Redesigning an antibody Fv against KaiB

The target is the circadian clock protein KaiB from Sedimentisphaera: MSGDNTLMVLRLYVAGKNVNSTLAIENLEKLCRRCNSFEYDLKIVDVLKNPETALEKGIFVTPALEILEPAPGGMVYGTLSDSAVLKPFFPNL

The starting Fv, with its heavy chain (HC) and light chain (LC) each numbered sequentially, is: VH: EVQLVESGGGLVQPGGSLRLSCAASGFTFDDYAMSWVRQAPGKGLEWVSVINEIDIAYYADSVKGRFTISRHNSKNTLYLQMNSLRAEDTAVYYCARNHRGYLVWGQGTTVTVSS VL: DIVMTQSPSFLSASVGDRVTITCRASQGIGSKLAWYQQKPGKAPKLLIYAASKLESGVPSRFSGSGSGTEFTLTISSLQPEDFATYYCQQYNSLTRVTFGQGTKLEIK

All structures and effects on binding described here are computed, and none has been tested by experiment.

Under HC His99→Arg, predicted binding is much better. Neither side chain at this CDR-H3 position holds a steady contact with KaiB, but hydrogen bonds appear elsewhere: HC Glu53 to the backbone of target Ile44, the LC Gly28 backbone to target Asn36, and LC Asn92 to the backbone of target Arg33. The effect is presumably indirect, perhaps through how the loops sit. This mutant becomes the running best.

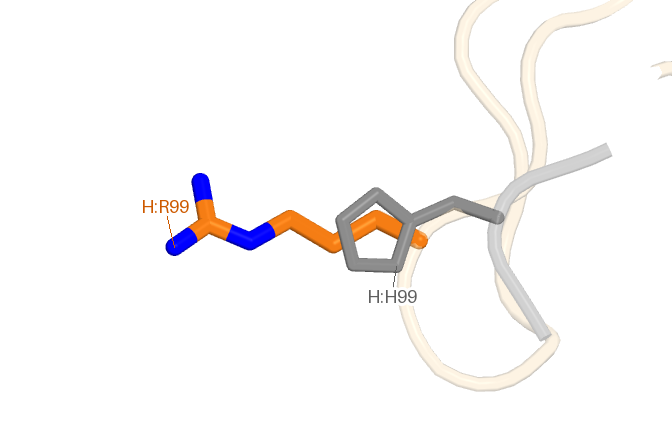
HC His99→Arg, with the old side chain gray, the new one orange, and no target residue (blue in the other close-ups) near enough to draw. Each close-up shows one of several predicted models, with close polar atoms joined by dashes; the text follows the consensus of the predictions, so the two can differ.

Three changes are made together: HC Ile56→Tyr, LC Gly30→Leu and LC Ser31→Tyr. The predicted outcome for binding is a steep decline. In the running best, HC Ile56 rests against target Lys17 and Thr22, while the two CDR-L1 residues only graze KaiB. The mutant cannot be placed on the target with confidence. All three side chains grow, so crowding is plausible, but none can be singled out.

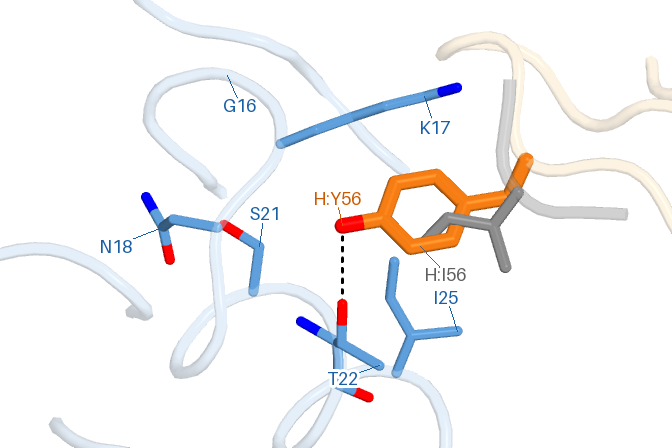
HC Ile56→Tyr, near target Lys17, Ser21, Thr22 and Ile25.

For the HC Ile56→Pro mutant, the computed result is a large loss relative to the running best. Again no reliable complex emerges. Proline restricts the backbone and lacks the reach of isoleucine, so it may both distort CDR-H2 and give up the contact with target Lys17 and Thr22.

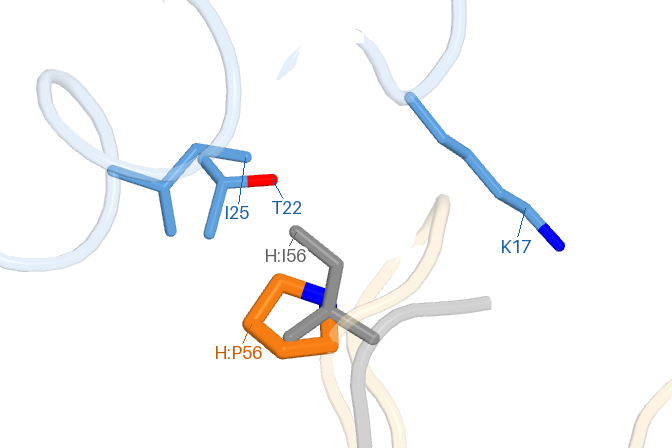
HC Ile56→Pro, beside target Lys17, Thr22 and Ile25.

With HC Asn52→Gly, modelled binding is much worse. The asparagine in CDR-H2 lies against target Ile44, whereas glycine keeps no lasting contact, and neighboring HC Glu53 loses its hydrogen bond to the Ile44 backbone. A new salt bridge from LC Lys53 to target Glu39 does not compensate. Position 52 seems to need a side chain to cover this hydrophobic spot and steady the loop.

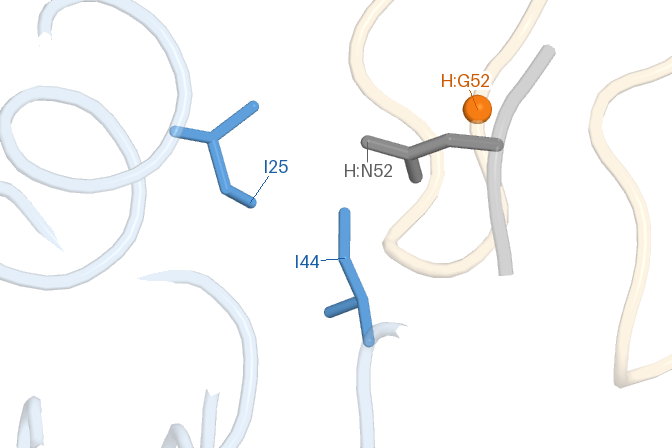
HC Asn52→Gly, facing target Ile25 and Ile44.

The next change is LC Asn92→Ile, and binding is predicted to fall sharply. Isoleucine in this CDR-L3 position still touches target Arg33, but it cannot make the asparagine's hydrogen bond to that residue's backbone. Although LC Ser93 picks up a hydrogen bond to Arg33, a branched hydrocarbon appears ill suited to this polar spot.

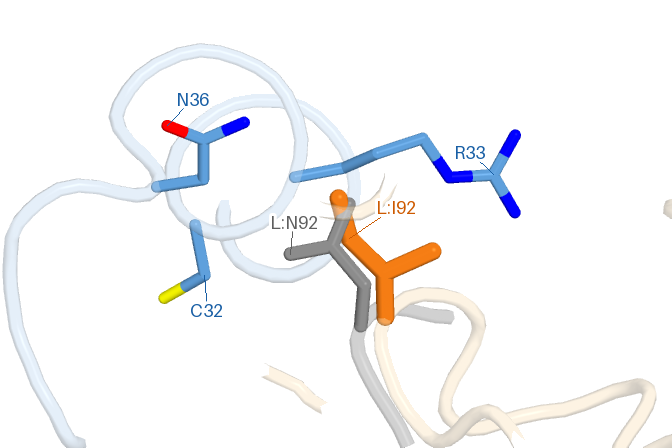
LC Asn92→Ile, with target Cys32, Arg33 and Asn36.

The HC Arg100→Lys mutant shows a loss in predicted binding relative to the running best. The arginine in CDR-H3 lies along target Tyr40 and Asp41, and lysine keeps only Asp41. Since the charge is the same, the difference probably comes from the longer reach and broad, flat guanidinium group of arginine.

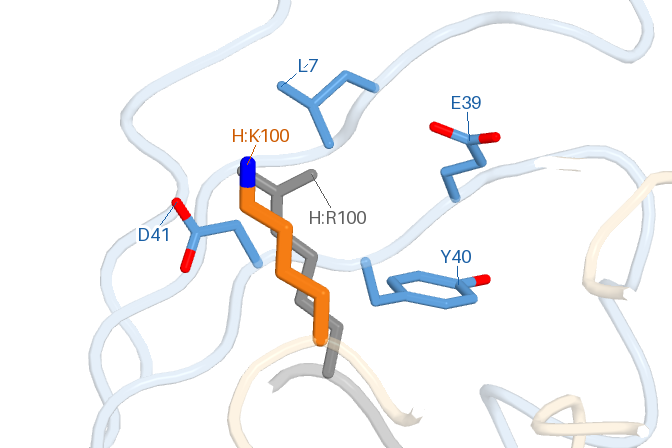
HC Arg100→Lys, with target Leu7, Glu39, Tyr40 and Asp41.

Under HC Asn52→Phe, binding is expected to be better. Where asparagine reaches only target Ile44, the ring spans both Ile44 on a strand and Ile25 on a helix. HC Ile56 also comes to meet Ile25, the LC Ser31 backbone hydrogen-bonds to target Asn5, and LC Lys32 settles against target Glu39. Burying two isoleucines under an aromatic ring is the likely source of the gain. The change is carried forward.

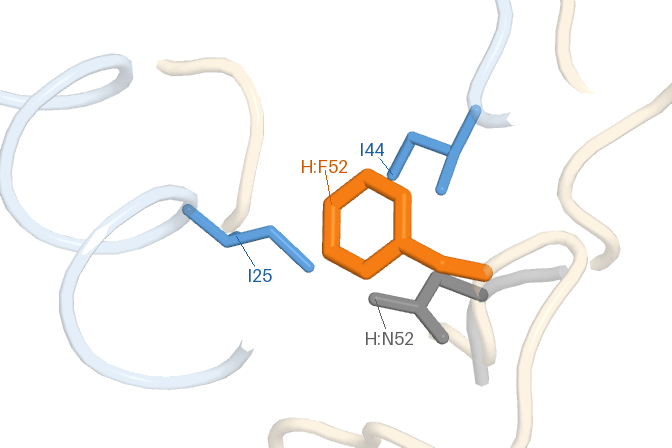
HC Asn52→Phe, against target Ile25 and Ile44.

Two residues along, HC Ile54→Phe brings a steep decline in computed binding. The isoleucine sits against target Val14, Ile44 and Asp46. Phenylalanine keeps the first two and trades Asp46 for Lys17 and Ile25, while the light chain loses its recently acquired contacts with target Asn5 and Glu39. The ring may be too bulky here, shifting the Fv enough to loosen the far side of the interface.

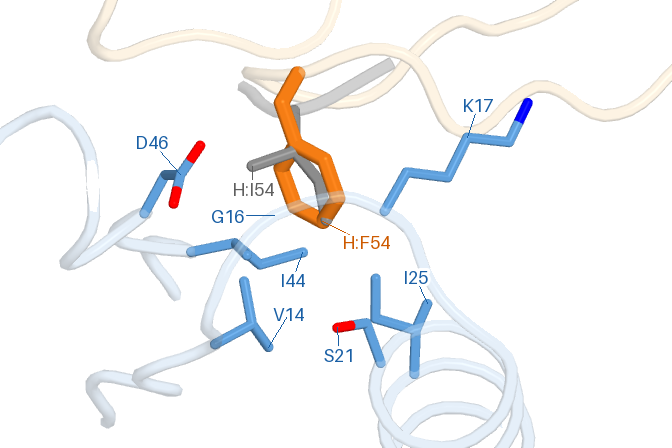
HC Ile54→Phe, among target Val14, Lys17, Ile25, Ile44 and Asp46.

For the mutant combining HC Glu53→Arg, LC Lys32→Arg and LC Leu94→Phe, the prediction is a large loss. HC Arg53 stays against target Ile44 but lacks the glutamate's hydrogen bond to its backbone. LC Lys32 hydrogen-bonds to the backbone of target Asn36 and Phe38; arginine bonds to that of Cys32, Cys35 and Phe38, and leaves Glu39. LC Phe94 extends the leucine's contacts with target Leu28, Glu29 and Cys32 to Tyr40 and Leu42, but loses the backbone hydrogen bond to Glu29. HC Phe52 also parts from target Ile25. The larger side chains may disturb a good fit, though their effects cannot be separated.

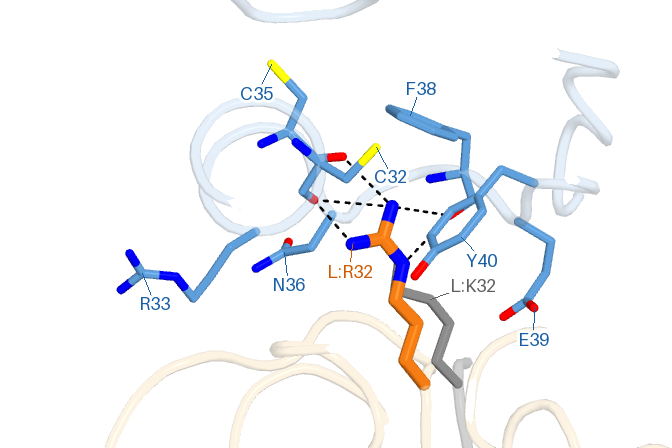
LC Lys32→Arg, with target Cys32, Cys35, Asn36, Phe38, Glu39 and Tyr40.

With HC Asn98→Arg, LC Leu94→Ile and LC Thr95→Ile together, predicted binding is better. HC position 98 has no stable target contact before or after. The CDR-L3 isoleucines preserve what their predecessors do: position 94 covers target Leu28, Glu29 and Cys32, position 95 leans on Glu29, and both hydrogen-bond to Glu29 through their backbone. What is new is that HC Tyr58 lies against target Ile25 and Glu26 and hydrogen-bonds to the latter, while the bond from LC Ser31 to target Asn5 goes. A better seating on the helix may explain the gain, but no single change can take the credit. All three enter the running best.

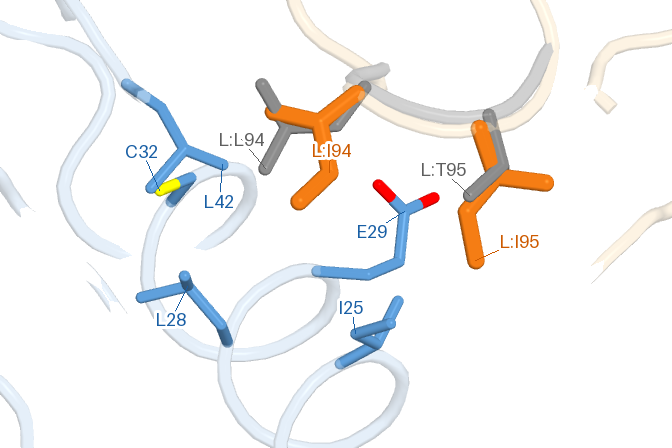
LC Leu94→Ile and Thr95→Ile, with target Ile25, Leu28, Glu29, Cys32 and Leu42.

The change HC Ile54→Lys is followed by a severe drop in modelled binding. Lysine abandons target Val14, Ile44 and Asp46 for Asn50, and CDR-H2 is displaced with it. HC Phe52 leaves target Ile25, HC Glu53 slips off Ile44, and HC Asp55 loses its backbone hydrogen bond to Lys17 and ends up near the like-charged Asp46. The largely hydrophobic site seems to reject a long, charged side chain, even with an aspartate at its edge.

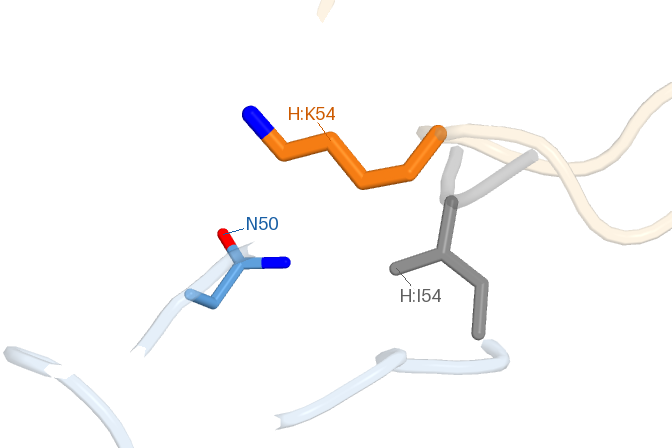
HC Ile54→Lys, with the old binder laid onto the new pose and target Asn50 drawn.

For HC Phe52→Trp, the computed result is parity with the running best. The indole keeps target Ile25 and Ile44 and also reaches Leu42. There is apparently room for a larger ring, but phenylalanine may already bury the surface that matters, and it stays.

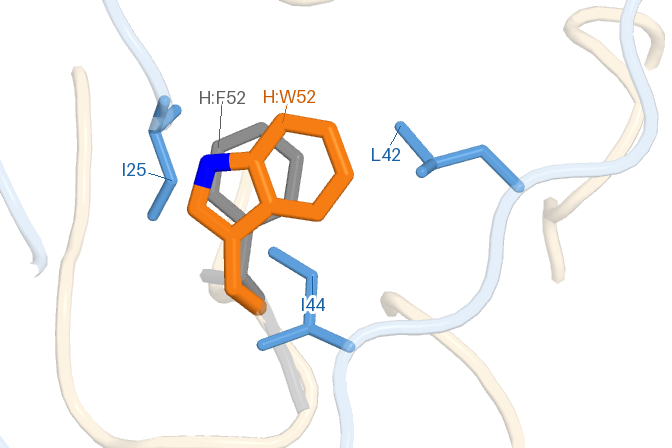
HC Phe52→Trp, over target Ile25, Leu42 and Ile44.

Under LC Ser31→Glu, predicted binding is essentially unaffected. Serine only brushes target Asp4, Asn5 and Asn36, and glutamate is equally tenuous against Asn5 and Glu39. This position probably lies exposed enough on the rim for an added negative charge to matter little. Serine is retained.

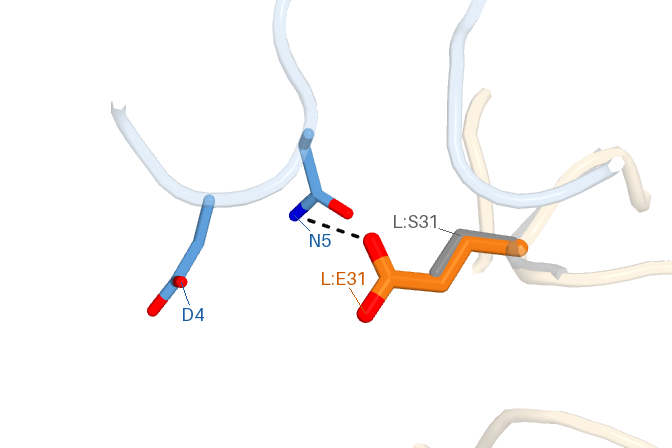
LC Ser31→Glu, near target Asp4 and Asn5.

Shortening a side chain with HC Ile54→Val produces no real change in expected binding. Valine keeps target Val14 and Ile44 and touches Gly16 in place of Asp46, while the backbone hydrogen bond from HC Asp55 to target Lys17 is lost. Taken with phenylalanine and lysine, this suggests that the site wants a compact aliphatic residue. Isoleucine remains in the running best.

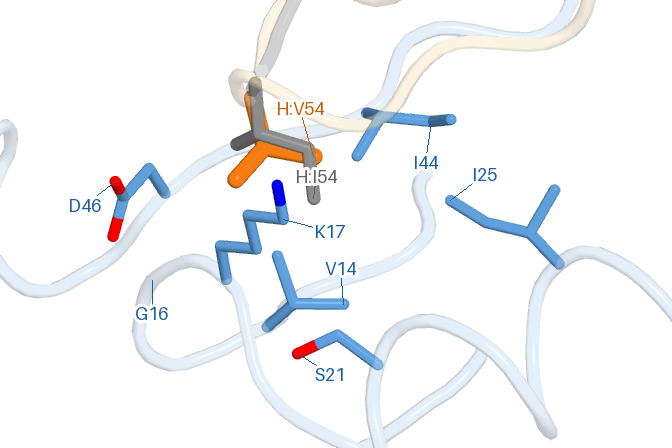
HC Ile54→Val, among target Val14, Gly16, Ile44 and Asp46.

For the mutant carrying HC Ile56→Gln, LC Lys32→Phe and LC Ile95→Asn, the prediction is a loss relative to the running best. HC Gln56 hydrogen-bonds to target Thr22 and still meets Ile25, but gives up Lys17 and Ser21. LC Phe32 lies across target Asn36, Phe38, Glu39 and Tyr40 without the two hydrogen bonds that lysine donates to the backbone. LC Asn95 keeps both kinds of contact with target Glu29. Elsewhere, HC Ile54 slides off target Ile44 and HC Arg100 off Leu7. Losing the lysine's bonds is a plausible cost, but this mutant does not isolate it.

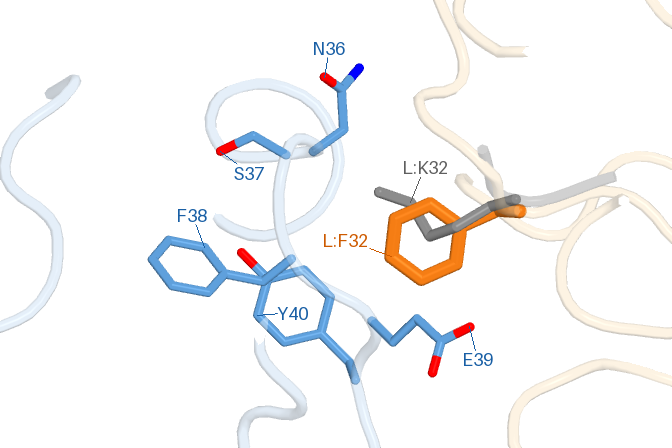
LC Lys32→Phe, alongside target Asn36, Phe38, Glu39 and Tyr40.

With LC Ser31→His, modelled binding is about the same. Histidine turns the serine's glancing approach into real contact with target Asp4 and Asn5, including a hydrogen bond to Asn5. Such bonds to a loop near the target's terminus may be worth little more than the bonds to water they replace. The change is not adopted.

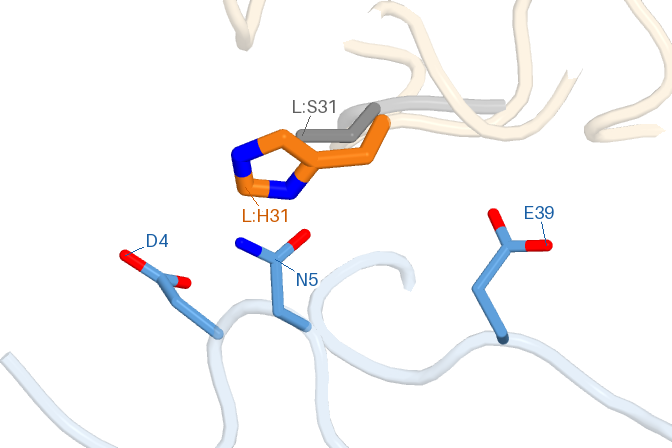
LC Ser31→His, with target Asp4, Asn5 and Glu39.

Exchanging isomers with HC Ile56→Leu makes no appreciable difference to predicted binding. Leucine holds target Thr22 and Ile25 but releases Lys17 and Ser21. HC Ile54 now touches target Ile25 as HC Tyr58 leaves it, and HC Asp55 again loses its bond to Lys17. A medium-sized aliphatic side chain on the helix appears sufficient, and isoleucine is kept.

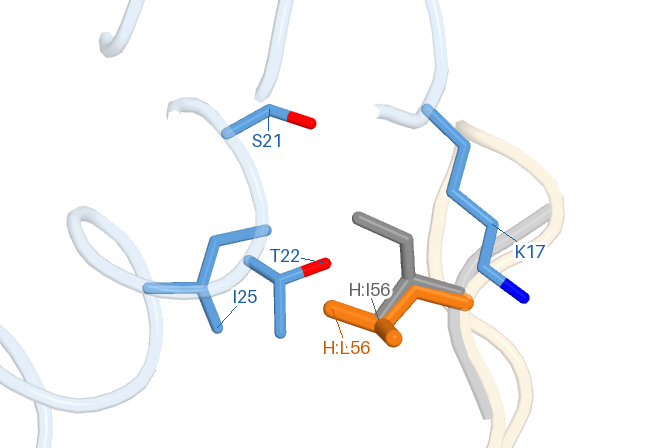
HC Ile56→Leu, with target Lys17, Ser21, Thr22 and Ile25.

For LC Asn92→Asp, the computed result is a tie with the running best. By now the asparagine only skims target Cys32, Arg33 and Asn36, whereas aspartate lies against Arg33 and forms a salt bridge with it. Meanwhile LC Lys32 loses its hydrogen bond to the backbone of target Asn36, and HC Tyr58 loses contact with Ile25. These shifts may cancel, and an exposed salt bridge often contributes little. Asparagine stays.

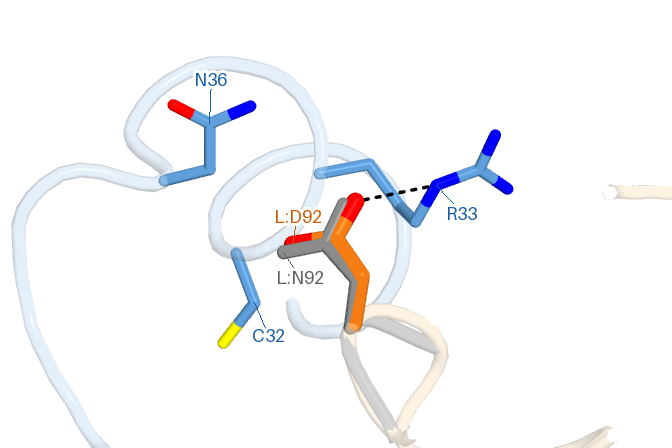
LC Asn92→Asp, with target Cys32, Arg33 and Asn36.

The best design overall carries HC Asn52→Phe, Asn98→Arg and His99→Arg with LC Leu94→Ile and Thr95→Ile. It is predicted to bind much better than the starting Fv, through a confidently modelled interface, and its sequence is: VH: EVQLVESGGGLVQPGGSLRLSCAASGFTFDDYAMSWVRQAPGKGLEWVSVIFEIDIAYYADSVKGRFTISRHNSKNTLYLQMNSLRAEDTAVYYCARRRRGYLVWGQGTTVTVSS VL: DIVMTQSPSFLSASVGDRVTITCRASQGIGSKLAWYQQKPGKAPKLLIYAASKLESGVPSRFSGSGSGTEFTLTISSLQPEDFATYYCQQYNSIIRVTFGQGTKLEIK

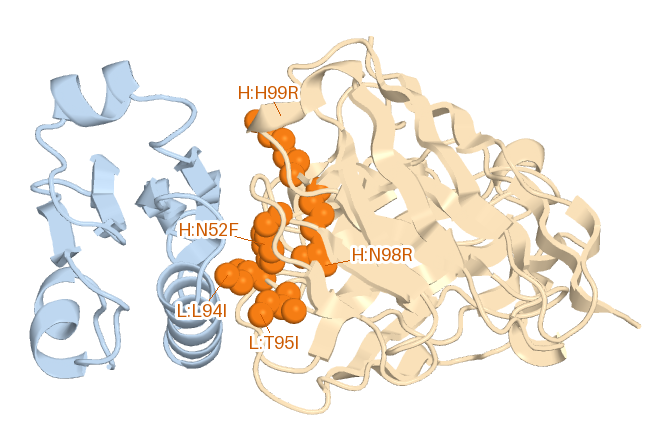
The final complex, with KaiB pale blue, the Fv pale orange and the side chains that differ from the start as orange spheres.

On this face of KaiB, the predictions favor a closely fitted hydrophobic CDR-H2. They call for an aromatic ring at HC 52 over target Ile25 and Ile44, isoleucine or valine at HC 54 against Val14 and Ile44, and isoleucine or leucine at HC 56 on Thr22 and Ile25. Around these, HC Glu53 hydrogen-bonds to the backbone of target Ile44 and HC Tyr58 to Glu26. In CDR-H3, arginine is preferred to lysine at HC 100, beside target Asp41, and to histidine at HC 99, although the latter position makes no steady contact.

For the light chain, the favored arrangement is more polar. LC Lys32 bonds to the backbone of target Asn36 and Phe38, LC Tyr91 to Glu39, and LC Ser93 and the backbones of LC Ile94 and Ile95 converge on Glu29, with the Ile94 side chain covering Leu28 and Cys32. LC 92 takes asparagine or aspartate next to target Arg33, while LC 31 accepts serine, glutamate or histidine.

The predictions argue against glycine at HC 52, phenylalanine or lysine at HC 54, proline at HC 56 and isoleucine at LC 92. Replacing HC Glu53 or LC Lys32 looks risky too, though each was changed only alongside other residues. Extra contacts on the rim bring no predicted gain in themselves, so the better course is to preserve the hydrophobic fit and the hydrogen bonds to the target's backbone.